# Editing a minibinder against restriction endonuclease subunit S

The site on this target, restriction endonuclease subunit S from Eubacteriales, posed the problem of covering a long, chemically mixed surface. Aromatic and aliphatic side chains lay among polar and charged ones, mostly on helices, with strands and a loop at one end. A binder had to shield the nonpolar parts from water while accommodating their polar neighbors.

Target sequence: MFSGEQLEDWCIKPLSFLADFKYGKMATSEIICEKGFPVYSGYRIVGYCNKYMFKEPQLVVLARGVSGTGEVRISPPCCHLTNLSIAVLLYDRTYINYLLYYLENDNLISLDSGSAQSQITINDLSMHKVMLPPYSKVVEFDNIAKQLRSIIDENNKEIEVLEELKKVLLTTISSR

Starting binder sequence: GGDDDDDEDEEEYKRKKKTAEKAFMSLFESLAEEFAAEAEKNGVSEEEVDEILEELGKKFDKAKKRAFS

Here is the predicted structure of the unmutated complex.
């Protein structure tokens, strides 16, 4: 059982130390709809459906494709993940932001098992070794990522409010 | 022998530690790019974007020093 809270030093561990893994699935015609939950390919939303595989955002590795194998993303919430990608189902979600950026700077394409068809398998991904900081630094990384996201979201909201206020002020000035 | 194994382990450790350090830099860069792109869609001036990113950069620098010092 994983217990990352007890990691006191930097260490190298396989990804299986942190997560279970699941391939995405082709979205069938019976679940596809015009509005609903996102169908996520691993790099963009490609449609919508009436069922999701994962309620929470997941760390996702693009496992198949002509150009993009090895890329890492965080899925939207409530998504159906397509068969192009592998979901990395972290036992402790505190690692999600650290691993996103760690793996982006890693050479995951080296796990590609075929030159004619780019493909990363769960077997290879699960055994891939990563550097893990002491747990306190993982917590700090996650806190920083959340703080930055929160500031960005708040500023985007403020911008929308200020644009509406500007419209009202311009109308008021013109009526005078 | 064992000497070769030790050298490979040390090289692997250094490489992976450097990757970990890069992860921290990528966090700020990626979020800054996302914010700038969203701000452009909403017609925000470059000056306002720069002010917000400068503030975020200060918070990031403090956090980086704490995490890696």
């Amino acid at each position: 059982m994983f217990s990352g809270e007890q990691l006191e030093d930097w260490c190298i561990k396989p990804l299986s130390f942190l997560a279970d893994f699941k391939y995405g699935k082709m979205a069938t015609s019976e679940i596809i709809c015009e509005k609903g939950f996102p169908v996520y390919s691993g790099y963009r939303i490609v449609g919508y459906c009436n069922k999701y595989m994962f309620k929470e955002p997941q760390l996702v590795v693009l496992a198949r494709g002509v150009s993009g194998t090895g890329e890492v993303r965080i899925s939207p919430p409530c998504c159906h993940l397509t068969n192009l990608s592998i979901a990395v189902l972290l036992y402790d979600r505190t690692y999600i932001n650290y691993l996103l950026y760690y793996l982006e700077n890693d050479n995951l394409i080296s796990l590609d098992s075929g030159s004619a068809q780019s493909q990363i398998t769960i077997n290879d991904l699960s055994m891939h070794k990563v550097m893990l900081p002491p747990y306190s630094k993982v917590v700090e990384f996650d806190n920083i990522a959340k703080q930055l996201r929160s500031i960005i979201d708040e500023n985007n909201k403020e911008i929308e409010v200020l644009e509406e206020l500007k419209k009202v002020l311009l109308t008021t000035i013109s009526s005078r | 022998g064992g000497d070769d194994d030790d050298d490979e382990d040390e090289e692997e450790y250094k490489r992976k530690k450097k990757t970990a350090e890069k992860a921290f830099m990528s966090l700020f860069e990626s979020l800054a790019e996302e914010f700038a792109a969203e701000a452009e869609k909403n017609g925000v001036s470059e000056e306002e974007v720069d002010e917000i990113l400068e503030e975020l950069g200060k918070k990031f620098d403090k956090a980086k020093k704490r995490a890696f010092s």

The binder had 69 residues and faced the site with two helices. Every structure and outcome here was computed, and none rests on a binding measurement. Each step edited the working design, the best one so far, and was compared with it. Residues belong to the binder unless identified as the target's.

## Step 1: Y13→F and A23→Q

On the first helix, Y13 rested on target M131, and A23 sat against target Y101 and Y102. Predicted binding was weaker with Y13→F and A23→Q, and both were dropped. The variant had no reliable placement on the target. Glutamine may have crowded the tyrosines, though the loss of the Y13 hydroxyl could also have mattered.

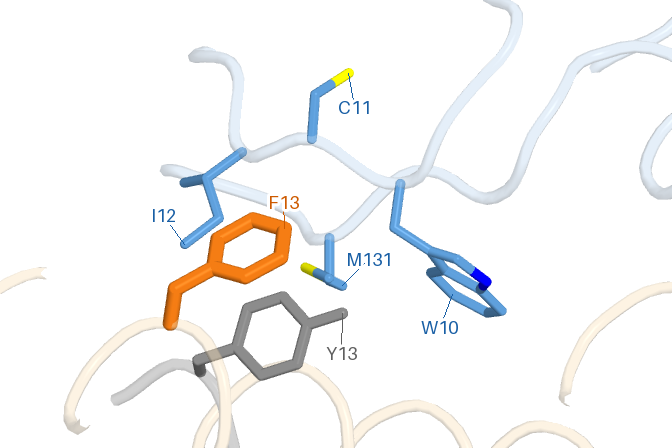
Y13→F near target W10, I12 and M131, with the old side chain gray, the new one orange and target residues blue. Throughout, dashed lines are the polar contacts of just the one model drawn; some don't hold up in repeat predictions, and the text doesn't count them.

## Step 2: Y13→I, E34→D and I52→N

Y13 lay on target M131, E34 formed a salt bridge with target R149, and I52, on the second helix, grazed target N155. Together, Y13→I, E34→D and I52→N were expected to hurt, so the starting design stayed. The model found no convincing arrangement for the complex. Removing a ring, shortening the acid and making position 52 polar were all possible causes.

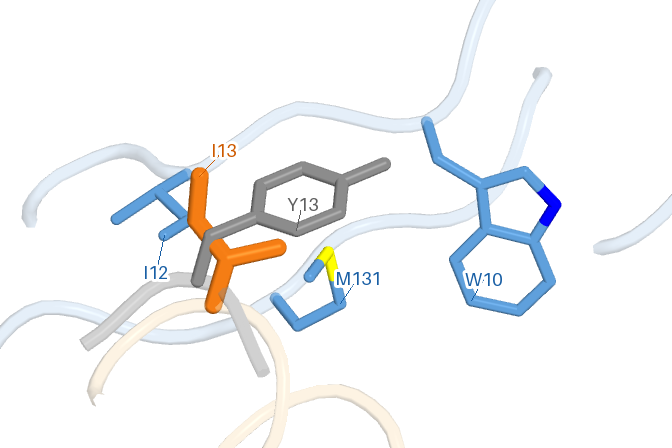
Y13→I beside target W10, I12 and M131.

## Step 3: F24→L, N42→A and K59→E

F24 met target F141, while N42 and K59 only brushed target I159 and I151, respectively. The combination of F24→L, N42→A and K59→E was predicted to stabilize the complex and became the working design.

L24 reached target I144 as well as F141. A42 lightly touched target I159 and E163, and E59 did the same with target L148 and I151. Elsewhere, A20 gained target M131 and L56 gained target I152. Leucine may have let the helices settle more closely, but its share could not be separated.

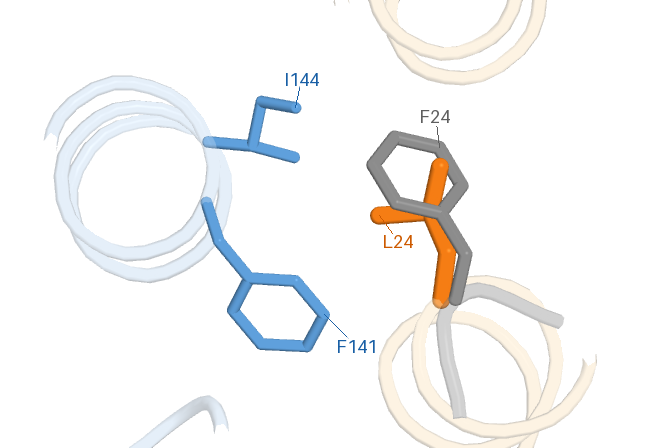
F24→L against target F141 and I144.

## Step 4: A23→R and F35→L

A23 was tucked against target Y101, Y102 and F141. Farther along the first helix, F35 covered target I152, N155 and I159. Predicted affinity decreased sharply with A23→R and F35→L, and neither was kept. No dependable pose emerged. Arginine probably brought too much bulk and charge among the aromatic rings, although the smaller residue at 35 may have contributed.

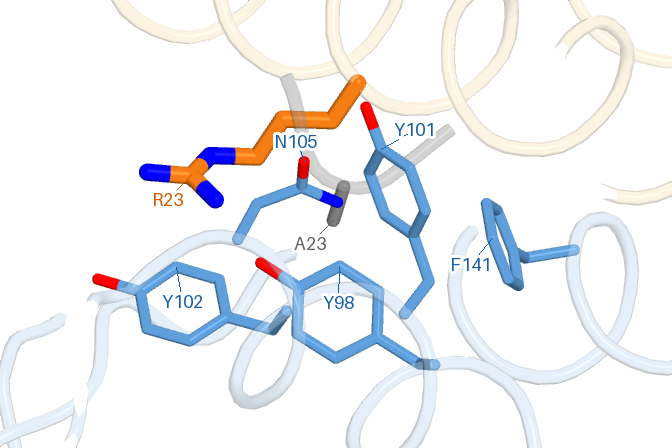
A23→R among target Y98, Y101, Y102, N105 and F141.

## Step 5: T19→I and L27→M

T19 touched target Y102 and N105, and L27 sat centrally against target Y101, F141, I144, A145 and L148. The pair T19→I and L27→M was predicted to be advantageous and was carried forward.

I19 extended its contacts to target D106. M27 retained all of leucine's partners except target L148, while S26 stopped packing against target Y101. Isoleucine may have covered the tyrosine better, or flexible methionine may have fitted the central patch more easily.

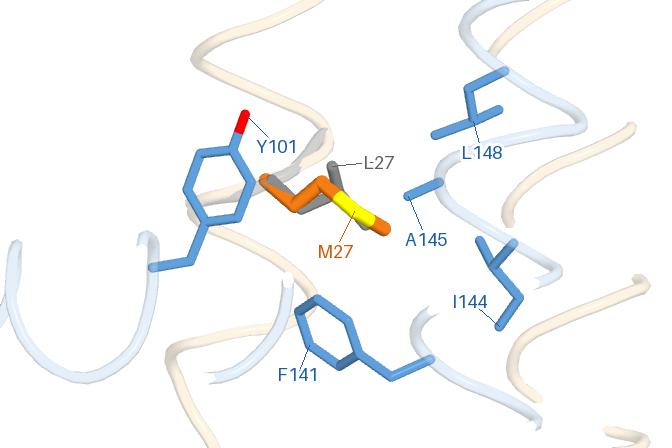
L27→M with target Y101, F141, I144, A145 and L148.

## Step 6: L24→M, F35→M and A67→V

L24 contacted target F141 and I144, F35 spanned target I152, N155 and I159, and A67, near the binder's C-terminus, touched target E140. The edits L24→M, F35→M and A67→V were predicted to destabilize the complex and were discarded.

M24 kept the same partners, and V67 added a backbone hydrogen bond to target K137. However, M35 lost target I159, F60 lost target L148, and E34 came close to the like-charged target D153. Poorer nonpolar packing and some repulsion may have outweighed the new bond.

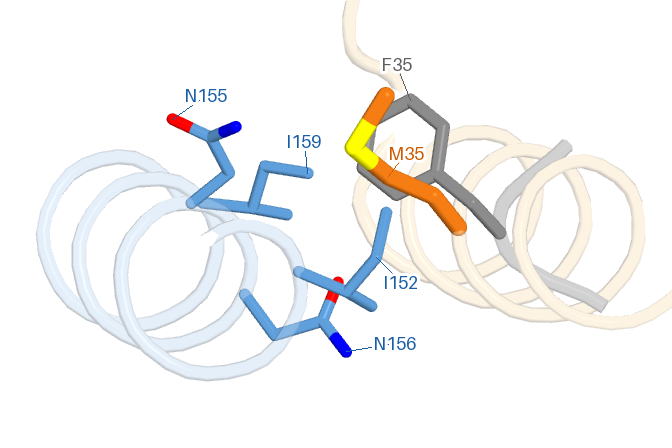
F35→M near target I152, N155, N156 and I159.

## Step 7: K64→L

K64, on the second helix, made only a glancing contact with target I144. On its own, K64→L was expected to hurt, and lysine stayed.

L64 merely skimmed target F141, and the binder shifted. New contacts formed, including L24 with target Y98 and F28 with target L148, but K17 and A20 left target M131, and A23 left target F141. The extra hydrophobic residue seemed to favor a different, poorer seating.

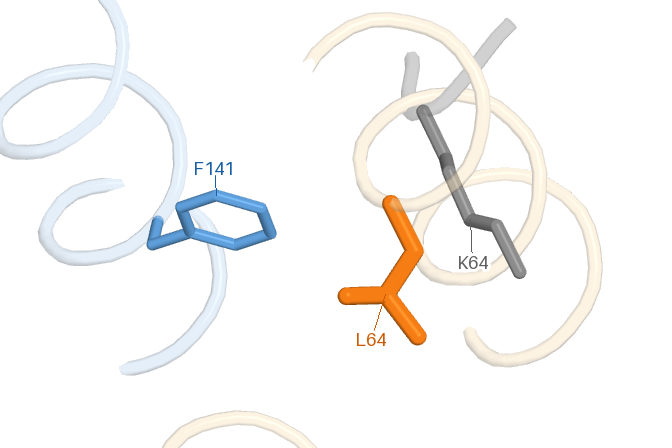
K64→L near target F141, with the old binder laid onto the new pose.

## Step 8: I52→M

I52 by now rested against target N155. With I52→M, predicted affinity increased, and the edit entered the working design. M52 touched both N155 and I159 of the target, and A23 picked up target Y98. The longer, unbranched side chain probably reached nonpolar surface that isoleucine could not.

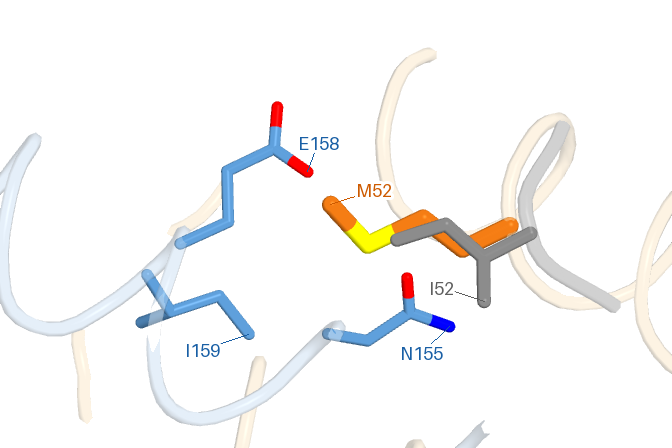
I52→M beside target N155, E158 and I159.

## Step 9: E34→K and E59→D

E34 paired with target R149, and E59 lay against target I151. Making E34→K and E59→D together was predicted to be severely damaging, so both glutamates remained.

D59 still touched target I151, but K34 had no lasting partner. The salt bridge from R15 to target D106 also disappeared, as did the contact of M52 with target I159. Putting a positive charge opposite arginine was the likelier cause, though it was not tested alone.

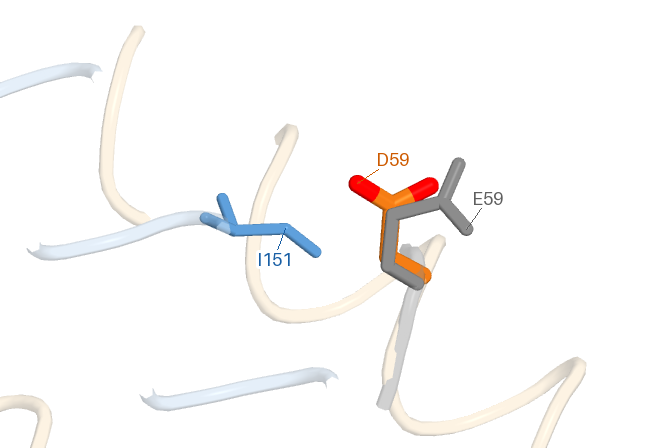
E59→D next to target I151.

## Step 10: F35→Y and L56→F

F35 contacted target I152, N155, N156 and I159. From the second helix, L56 met target L148, I151 and I152. Predicted binding was stronger with F35→Y and L56→F, and both were adopted.

Y35 now lay on target I151, I152 and N155, and F56 kept leucine's partners. The two rings may have filled the space over this aliphatic stretch more fully, with tyrosine's hydroxyl suiting its polar border. The contacts did not show which edit mattered more.

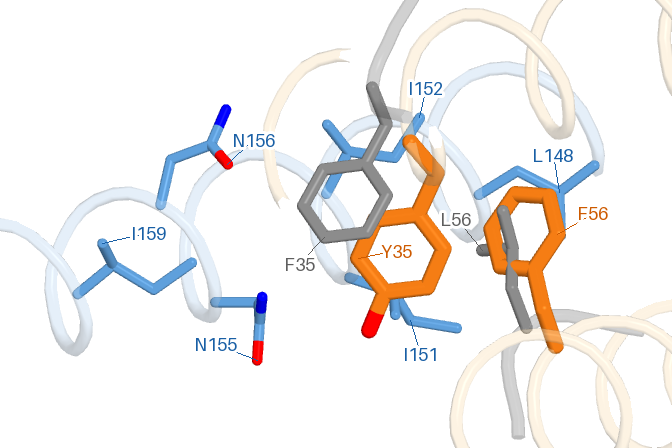
F35→Y and L56→F along target L148, I151, I152, N155, N156 and I159.

## Step 11: K16→R and F56→L

K16 lay across target I12, K129 and M131 and hydrogen-bonded to the backbone of target K129. F56 covered target L148, I151 and I152. The edits K16→R and F56→L were predicted to be tolerated, with no clear gain, so the working design stood.

R16 touched target L7, W10, I12 and M131, moving its hydrogen bond to the backbone of target W10. L56 matched the ring's contacts, and A20 lost target Y98. Either long basic residue appeared workable at 16, and a ring at 56 seemed optional, unless the edits offset each other.

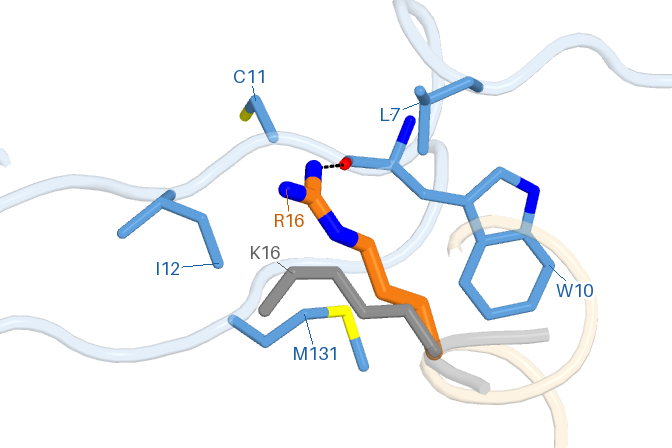
K16→R near target L7, W10, I12 and M131, with the old binder laid onto the new pose.

## Step 12: M27→H

M27 nestled against target Y101, F141, I144 and A145. The single edit M27→H was predicted to destabilize the complex greatly and was rejected. The binder could no longer be placed with confidence. A rigid, polar ring was probably ill suited to a patch that had accepted leucine and methionine.

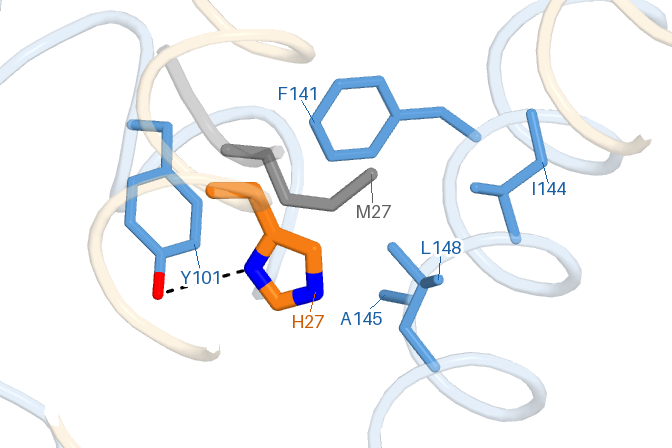
M27→H among target Y101, F141, I144, A145 and L148.

## Step 13: E34→Q and F60→N

E34 held its salt bridge to target R149, while F60, on the second helix, covered target I144 and L148. With E34→Q and F60→N, predicted binding was much weaker, and neither edit was retained.

Q34 still hydrogen-bonded to target R149, but N60 made no persistent contact. R66 gained a salt bridge to target E140 as A67 lost touch with that residue. Uncovering nonpolar surface and giving up the charge at 34 could both have been costly.

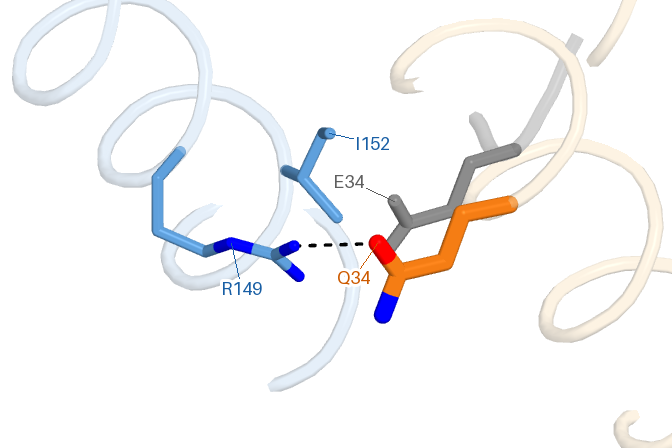
E34→Q beside target R149 and I152.

## Step 14: A20→I and A67→L

A20 was surrounded by target W10, Y98, Y102 and M131, and A67 touched target E140. Predicted affinity was essentially unchanged by A20→I and A67→L, and the alanines stayed.

The binder shifted, leaving I20 with only target W10 and costing K16 its hydrogen bond to target K129. L67 contacted target K137, E140 and I144, with a backbone hydrogen bond to the first. Gains at the C-terminus may have balanced a poorer fit around position 20.

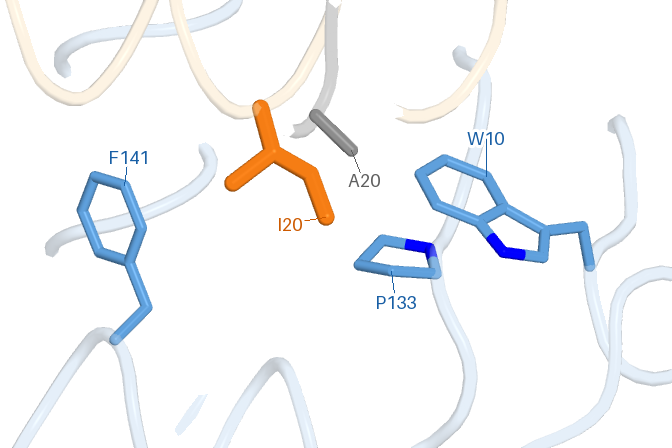
A20→I near target W10, P133 and F141, with the old binder laid onto the new pose.

## Step 15: A23→K

A23 faced target Y98, Y101 and F141. Alone, A23→K was expected to hurt badly, and it was not kept. As with the earlier variants carrying glutamine or arginine here, no trustworthy pose was found. This suggested that the position could not accommodate a long polar side chain, though size and polarity were not tested separately.

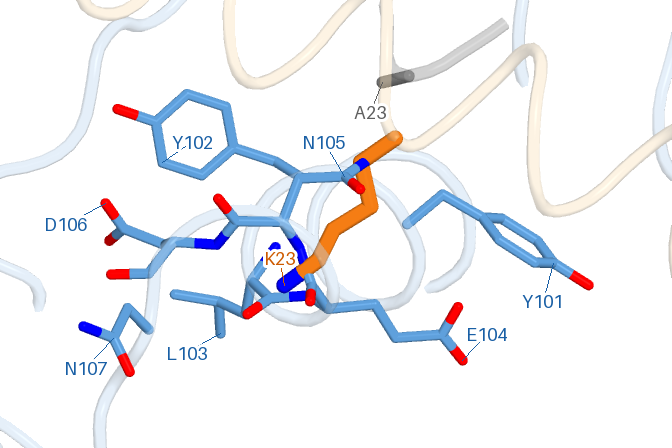
A23→K near target Y101, Y102 and N105, with the variant laid onto the earlier design's pose.

## Step 16: S26→A, Y35→A and A39→M

S26 hydrogen-bonded to target N105, Y35 lay on target I151, I152 and N155, and A39 just reached target I159. Predicted affinity decreased with S26→A, Y35→A and A39→M, so all three were set aside.

A26 lost the hydrogen bond and A35 retained only target I152. M39 made fuller contact with target I159, but apparently too little to replace the hydroxyl and the ring.

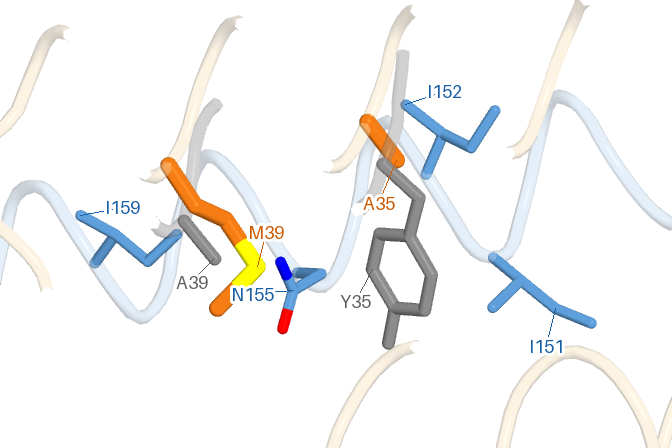
Y35→A and A39→M along target I151, I152, N155 and I159.

## Step 17: K16→A and M27→L

K16 engaged target I12, K129 and M131, including the backbone hydrogen bond, and M27 met target Y101, F141, I144 and A145. Together, K16→A and M27→L were predicted to be highly damaging, leaving the working design as it was.

A16 touched only target W10 and M131, with no hydrogen bond, and both K17 and A20 lost target M131. L27 exchanged target I144 for L148, while E34 approached target D153. Since leucine at 27 had been workable earlier, trimming K16 seemed the likelier cause, though the reversion may have added to it.

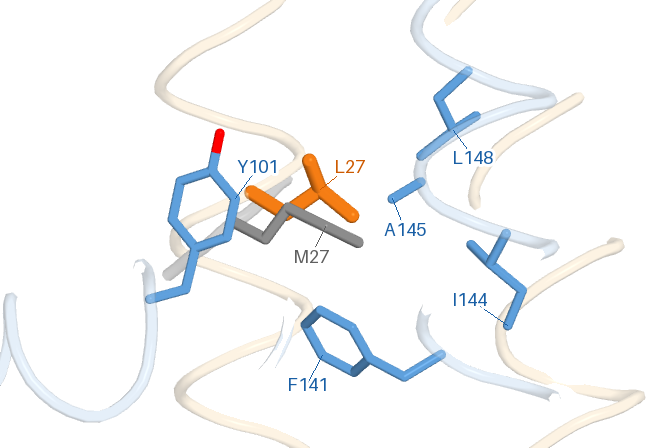
M27→L against target Y101, F141, I144, A145 and L148.

## The final design

The best design overall came from step 10 and carried T19→I, F24→L, L27→M, F35→Y, N42→A, I52→M, L56→F and K59→E. Its predicted binding was much stronger than that of the starting design, and its interface was modelled with confidence.

Final binder sequence: GGDDDDDEDEEEYKRKKKIAEKALMSMFESLAEEYAAEAEKAGVSEEEVDEMLEEFGKEFDKAKKRAFS

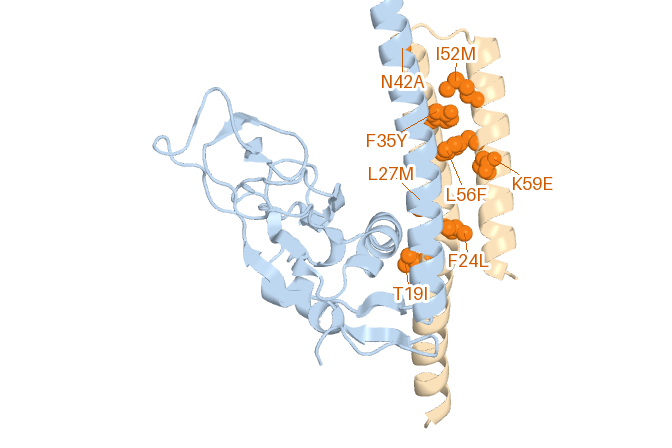
The whole final complex, with the target pale blue, the binder pale orange and side chains that differ from the start as orange spheres.

## What the predictions favored for this target

The predictions favored a nonpolar core along the target's helices. L24 and M27 covered target F141 and I144, while L31, F56 and F60 covered the stretch around target L148. Leucine also seemed adequate at 56. Tyrosine or phenylalanine suited position 35, over target I152. Methionine at 52 was the only gain traced to a single edit, although it was not among the final model's main contacts.

Near the target's aromatic cluster, the preferred design had alanine at 23 and isoleucine at 19. Alanine at 20 also fitted, and the variant with isoleucine there sat differently for no net gain. Y13 and K17 lay on target M131. The favored polar partners were lysine or arginine at 16, bonding to target backbone, serine at 26 for target N105, and glutamate at 34 for target R149, each inferred from combined edits.

The clearest things to avoid were long polar side chains at 23, histidine at 27 and leucine at 64. With less certainty, the predictions also argued against shortening K16, removing the ring at 35, making position 60 small and polar, or giving up the negative charge at 34.